User: The target is a translation elongation factor EFG/EF2 domain-containing protein from Burkholderiales, possibly just one domain of it.

Target: MNQDQLLANWTLQKTSHNHYVLSTAHEVEFEFKGRYGHPSSYAFVKLRAEPAAELNFSVAVEWPEEFNAEYALRIQHTVAEAVVDGLIASPNTNPYRGCHVRLIGFRWDSIGGSEAAVARATSKAIELLREQAHWVFSDGHYRVYESSAD

Starting nanobody: QVQLVESGGGLAKPGGSLRLSCVATGTIVSINKMGWYRQAPGKDRELVAEIFRGGSTNYADSVKGRFTISRDDAKNAVYLQMSDLKSEDTAVYYCNILVLPQSGNTYSLYDYWGQGTRVTVSS

Where is the site?

Expert: It spans a target helix carrying H77, E81 and D85, the loop from I88 to P91, and the backbone from L55 to V59, which pairs with the nanobody's CDR3. Numbering is sequential along each chain, not an antibody scheme. All structures and outcomes here are computed, with no assay behind them.

User: What does Y112E do in the nanobody's CDR3?

Expert: Computed binding is about unchanged. The tyrosine rests against target Y145, while glutamate finds no lasting partner, so that ring contact seems dispensable. The starting design remains the incumbent.

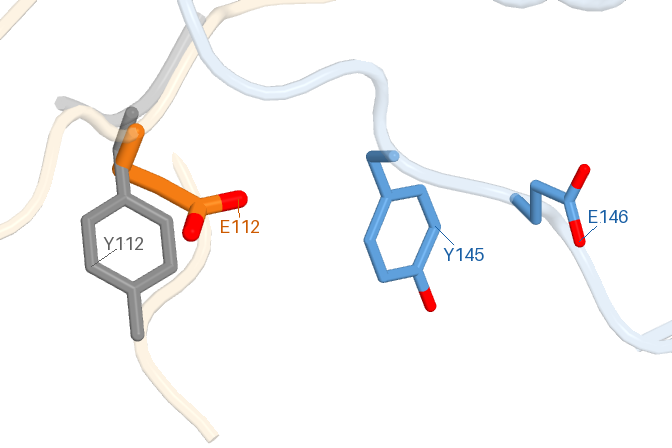
Y112E near target Y145 and E146, with the old side chain gray, the new one orange and target residues blue. Here and below, any dashes link polar atoms that lie close in one sampled model; a bond that most other predictions lack is treated as absent in the text.

User: And I31A+T106E+S108R+Y110V?

Expert: This mutant scores level with the incumbent and is not kept. Binder position 31 stays out of contact, E106 settles against target S58, and R108 only grazes the target. V110 gives up the tyrosine's contact with target Y145.

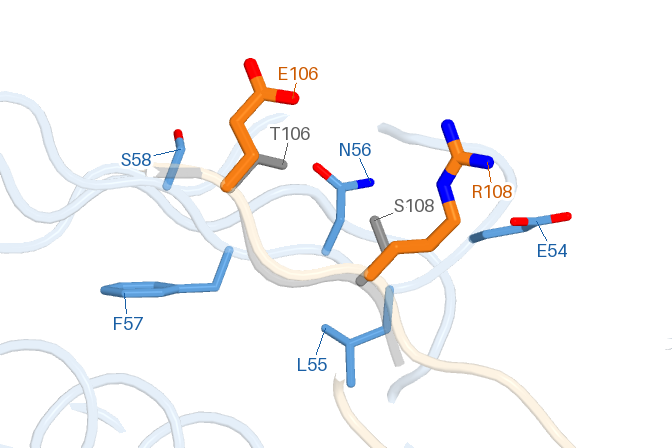
T106E and S108R beside target E54 through S58.

User: What about G54R+Y110V?

Expert: Computed binding goes up, making this the incumbent. In CDR2, arginine reaches target D85 where glycine had no contact, plausibly suiting that acidic surface. V110 again leaves target Y145, and binder N32 gains a hydrogen bond to the target's I88 backbone. Neither replacement is isolated, so they share the credit.

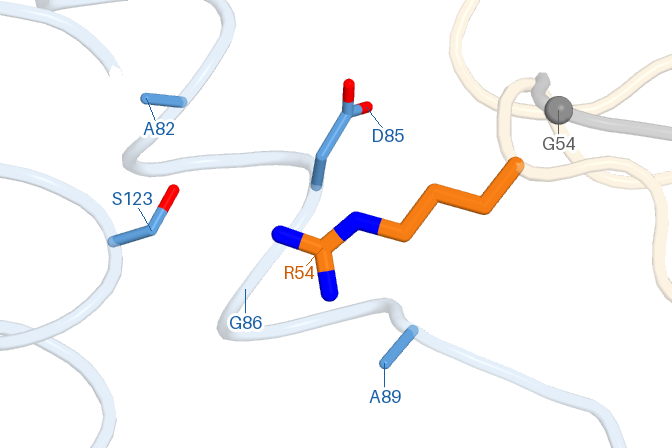
G54R with target D85, G86, A89 and S123.

User: How does N32H fare in CDR1?

Expert: It comes out behind in the prediction. Histidine keeps the contact with target V84 and the hydrogen bond to D85, but loses asparagine's packing and backbone hydrogen bond at target I88. That may be the cost in this background.

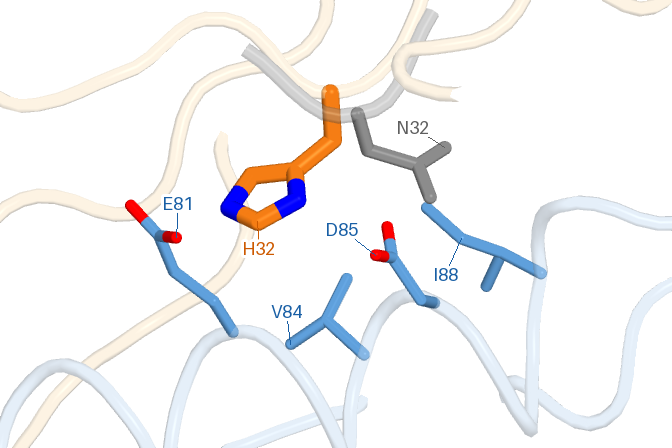
N32H among target E81, V84, D85 and I88.

User: And R53A in CDR2?

Expert: The predicted effect is negative. Arginine forms salt bridges with target E81 and D85, which alanine cannot replace. The pose shifts and CDR1 loses contacts along the helix, suggesting that the charge pairing positions the neighboring loop too.

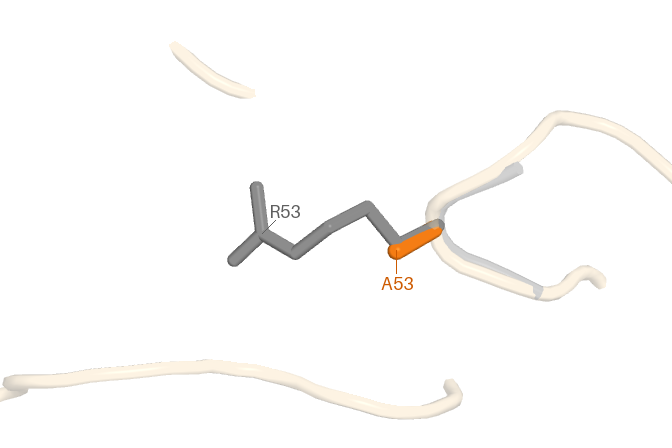
R53A with the old binder laid onto the new pose, where no target residue is close enough to draw.

User: What happens with S30D?

Expert: Computed binding goes down. The CDR1 serine lies against target E81, and aspartate puts a negative charge beside that carboxylate. Repulsion probably explains why the pose moves and binder N32 loses hold of target I88.

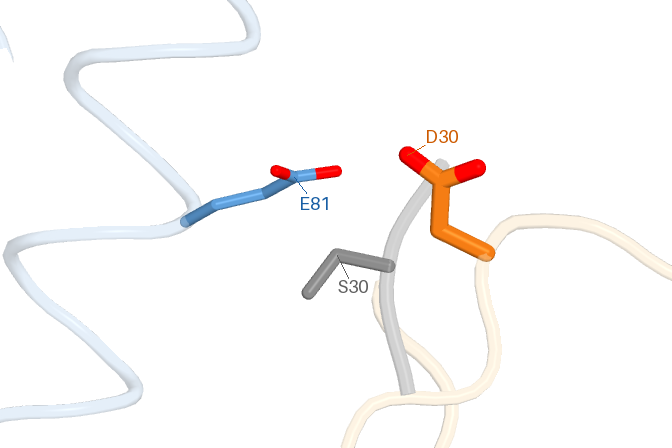
S30D next to target E81.

User: And R53T?

Expert: It scores below the incumbent. Threonine is polar but short and uncharged, so the salt bridges to target E81 and D85 disappear. As with alanine, the pose shifts and CDR1 contacts are lost.

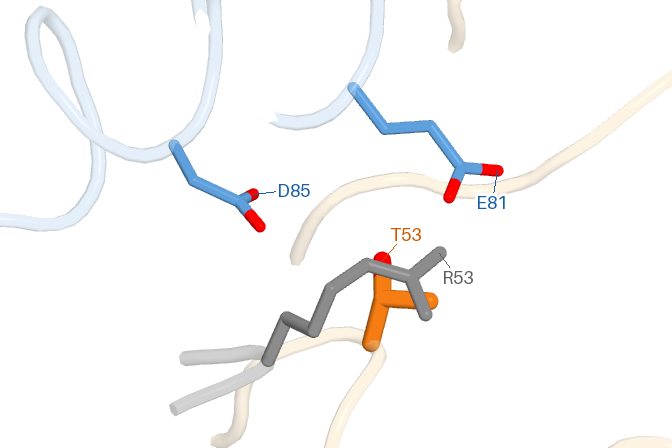
R53T with target E81 and D85.

User: What about Y107W+D111A in CDR3?

Expert: The pair is a predicted loss. Tryptophan preserves the backbone pairing with target F57 but drops tyrosine's hydrogen bonds to target Q76 and H77. Alanine removes the salt bridge to target R97, and the pose changes. Either replacement could be responsible.

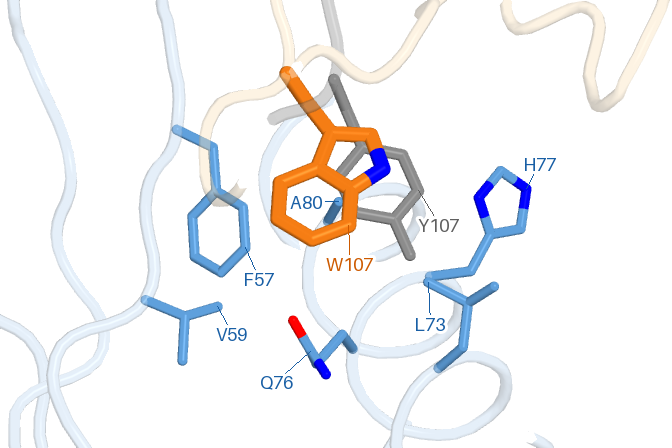
Y107W among target F57, V59, Q76, H77 and A80.

User: And N105S+V110Y?

Expert: This mutant falls behind in the prediction. Serine retains the backbone hydrogen bond to target V59, and the restored tyrosine meets target Y145 again. Elsewhere, binder R54 leaves target D85 and binder N32 loses its bond to target I88, which may outweigh the recovered contact.

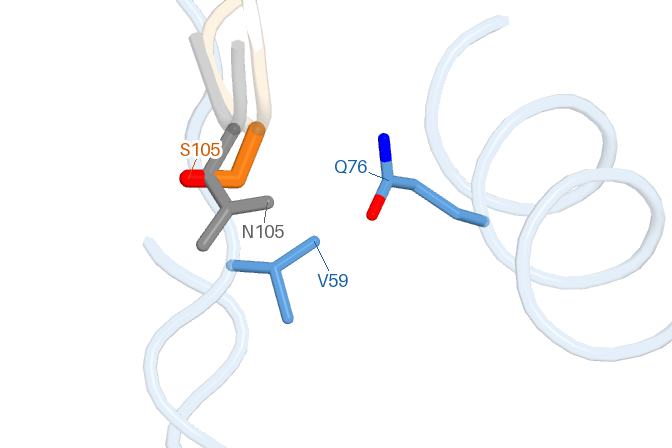
N105S near target V59 and Q76.

User: What does S56G do in CDR2?

Expert: It gives a predicted gain and becomes the incumbent. Serine only brushes target A89, S90 and P91, and glycine just P91, while binder S30 gains a hydrogen bond to target E81. Glycine may let the loop settle more comfortably, though the local contacts do not explain the gain.

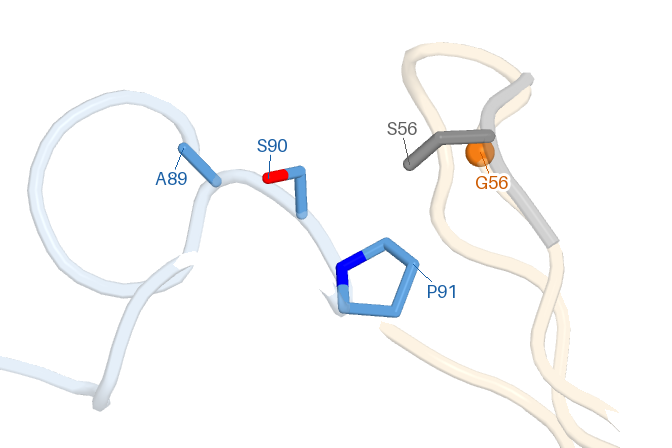
S56G beside target A89, S90 and P91.

User: How about N32H+T57I+P101R+S108P?

Expert: The mutant scores above the incumbent and takes its place. H32 keeps the hydrogen bond to target D85 and lies against E81, V84 and D85, giving up I88. The other replacements make little or no contact, yet CDR3 gains: binder L100 meets target E81, Q102 bonds to target H77, and Y107 to target N56. Proline at 108 might stiffen that loop helpfully. N32H alone was a predicted loss earlier, so background or companion replacements evidently matter.

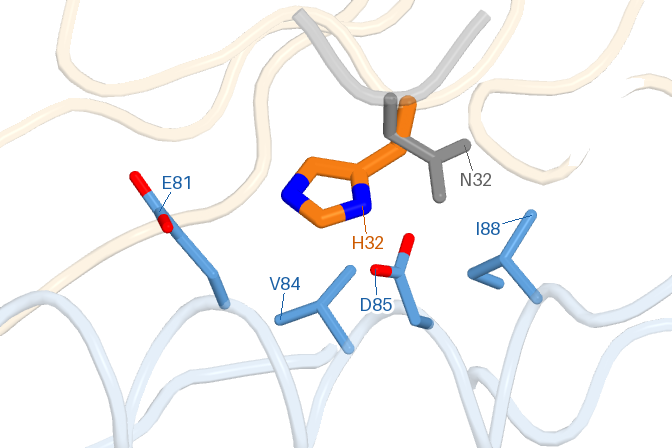
N32H with target E81, V84, D85 and I88.

User: And R53S+L98M?

Expert: Computed binding drops. Serine can hydrogen-bond to target D85 but forms no salt bridge, while methionine covers target I88 as leucine does. Given the other results at binder position 53, losing arginine is the likelier cause.

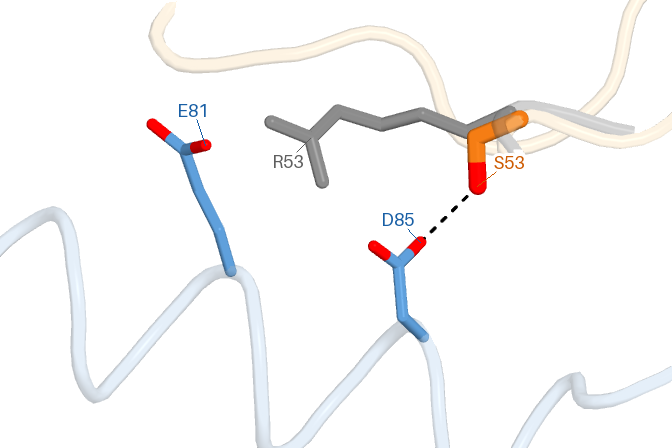
R53S near target E81 and D85.

User: What about H32F+R53F+L98Y+T106G?

Expert: The predicted effect is strongly negative. The phenylalanines sit against the target's acidic helix without histidine's hydrogen bond or arginine's salt bridges, probably leaving its carboxylates poorly satisfied. Y98 still touches target I88, while G106 loosens contact with target S58. The blame cannot be assigned to one replacement.

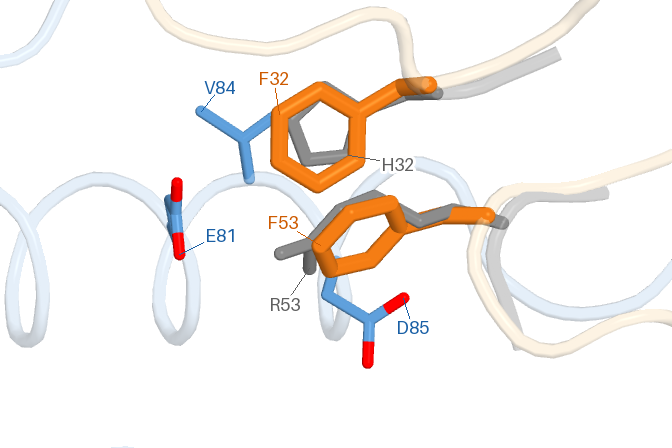
H32F and R53F against target E81, V84 and D85.

User: And F52G+R53G?

Expert: It scores far below the incumbent. Binder F52 covers the target loop from I88 to P91, whereas glycine hardly reaches P91. The salt bridges from position 53 vanish too, so CDR2 loses nonpolar and charged contacts together.

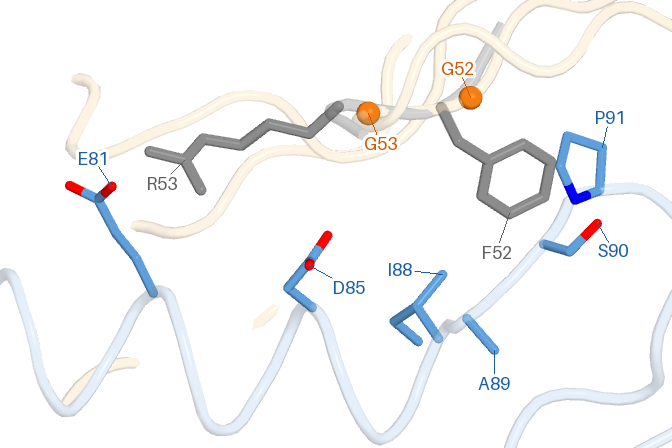
F52G and R53G with target E81, D85 and I88 through P91.

User: How does S30V+F52W fare?

Expert: It is a large predicted loss. Valine still touches target E81 but has no hydroxyl to offer it. Tryptophan stays on the target loop yet misses A89, and binder R54 loses a hydrogen bond to target S123. The larger ring may displace CDR2, though the replacements are not separated.

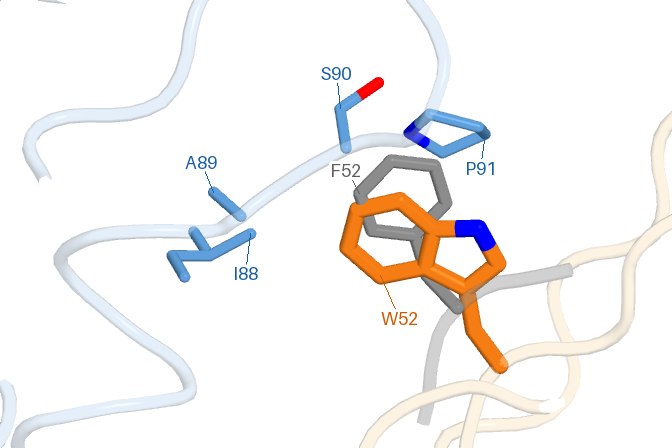
F52W against target I88, A89, S90 and P91.

User: And F52E?

Expert: Computed binding goes down. Glutamate gains a hydrogen bond to the target's S90 backbone but loses contact with I88. A charged group probably suits this largely nonpolar patch less well than a phenyl ring.

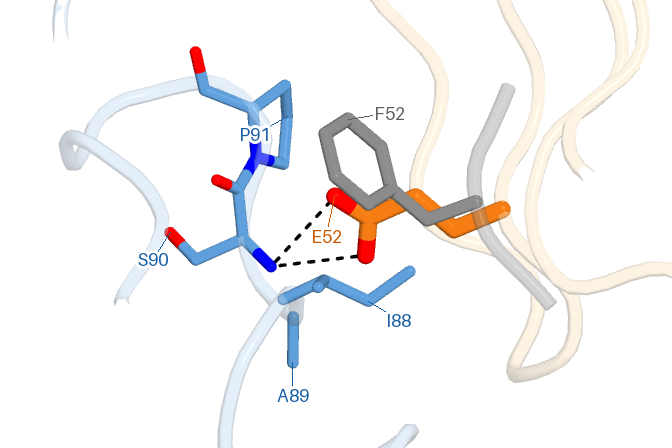
F52E beside target I88, A89, S90 and P91.

User: What about V29Y in CDR1?

Expert: It comes out far behind in the prediction. Tyrosine keeps valine's contacts with target H77 and E81 and adds hydrogen bonds to both. However, binder H32 stops packing against target E81, F52 against target A89, and R53 against target D85. The bulky ring may disturb its neighbors' fit, although the contacts hardly account for so large a drop.

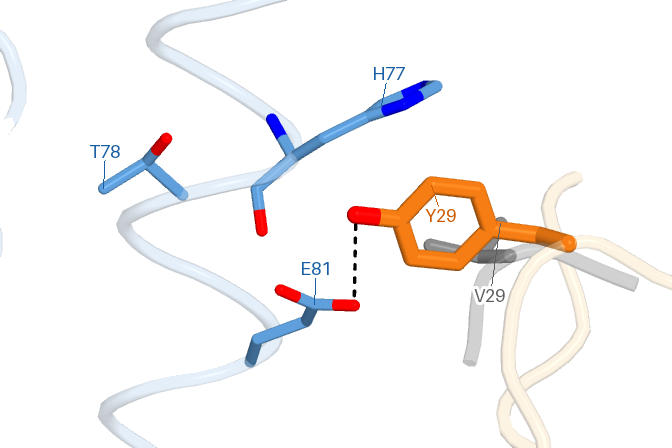
V29Y near target H77, T78 and E81.

User: Which design is best overall, and what does this target want?

Expert: The best carries N32H+G54R+S56G+T57I+P101R+S108P+Y110V. It scores far above the start in the prediction, with a confidently modelled interface.

Final nanobody: QVQLVESGGGLAKPGGSLRLSCVATGTIVSIHKMGWYRQAPGKDRELVAEIFRRGGINYADSVKGRFTISRDDAKNAVYLQMSDLKSEDTAVYYCNILVLRQSGNTYPLVDYWGQGTRVTVSS

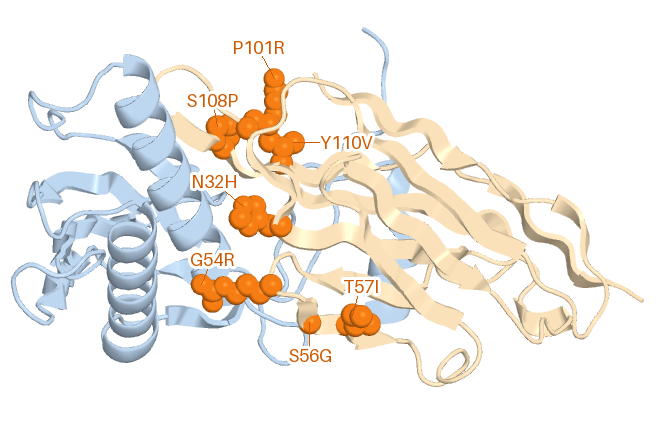
The final complex, with the target pale blue, the binder pale orange and side chains that differ from the start as orange spheres.

The predictions favor positive charge and hydrogen-bond donors facing target E81 and D85. Binder R53 is the clearest case, since every mutant replacing it falls behind. R54 sits alongside it, and position 32 bonds to D85 through asparagine or histidine, depending on context. Nearby, the predictions favor compact V29 and S30, with F52 covering the target's I88 to P91 loop and glycine at binder position 56.

In CDR3, the favored designs keep backbone pairing with target L55, F57 and V59, leucines over V84 and I88, Y107 bonding to target Q76 and H77, and D111 paired with target R97, though these are not tested singly. Contact with target Y145 appears optional. The predictions argue against an acid at binder position 30 or 52, a bulky ring at 29, and trading the polar partners of the acidic helix for nonpolar side chains.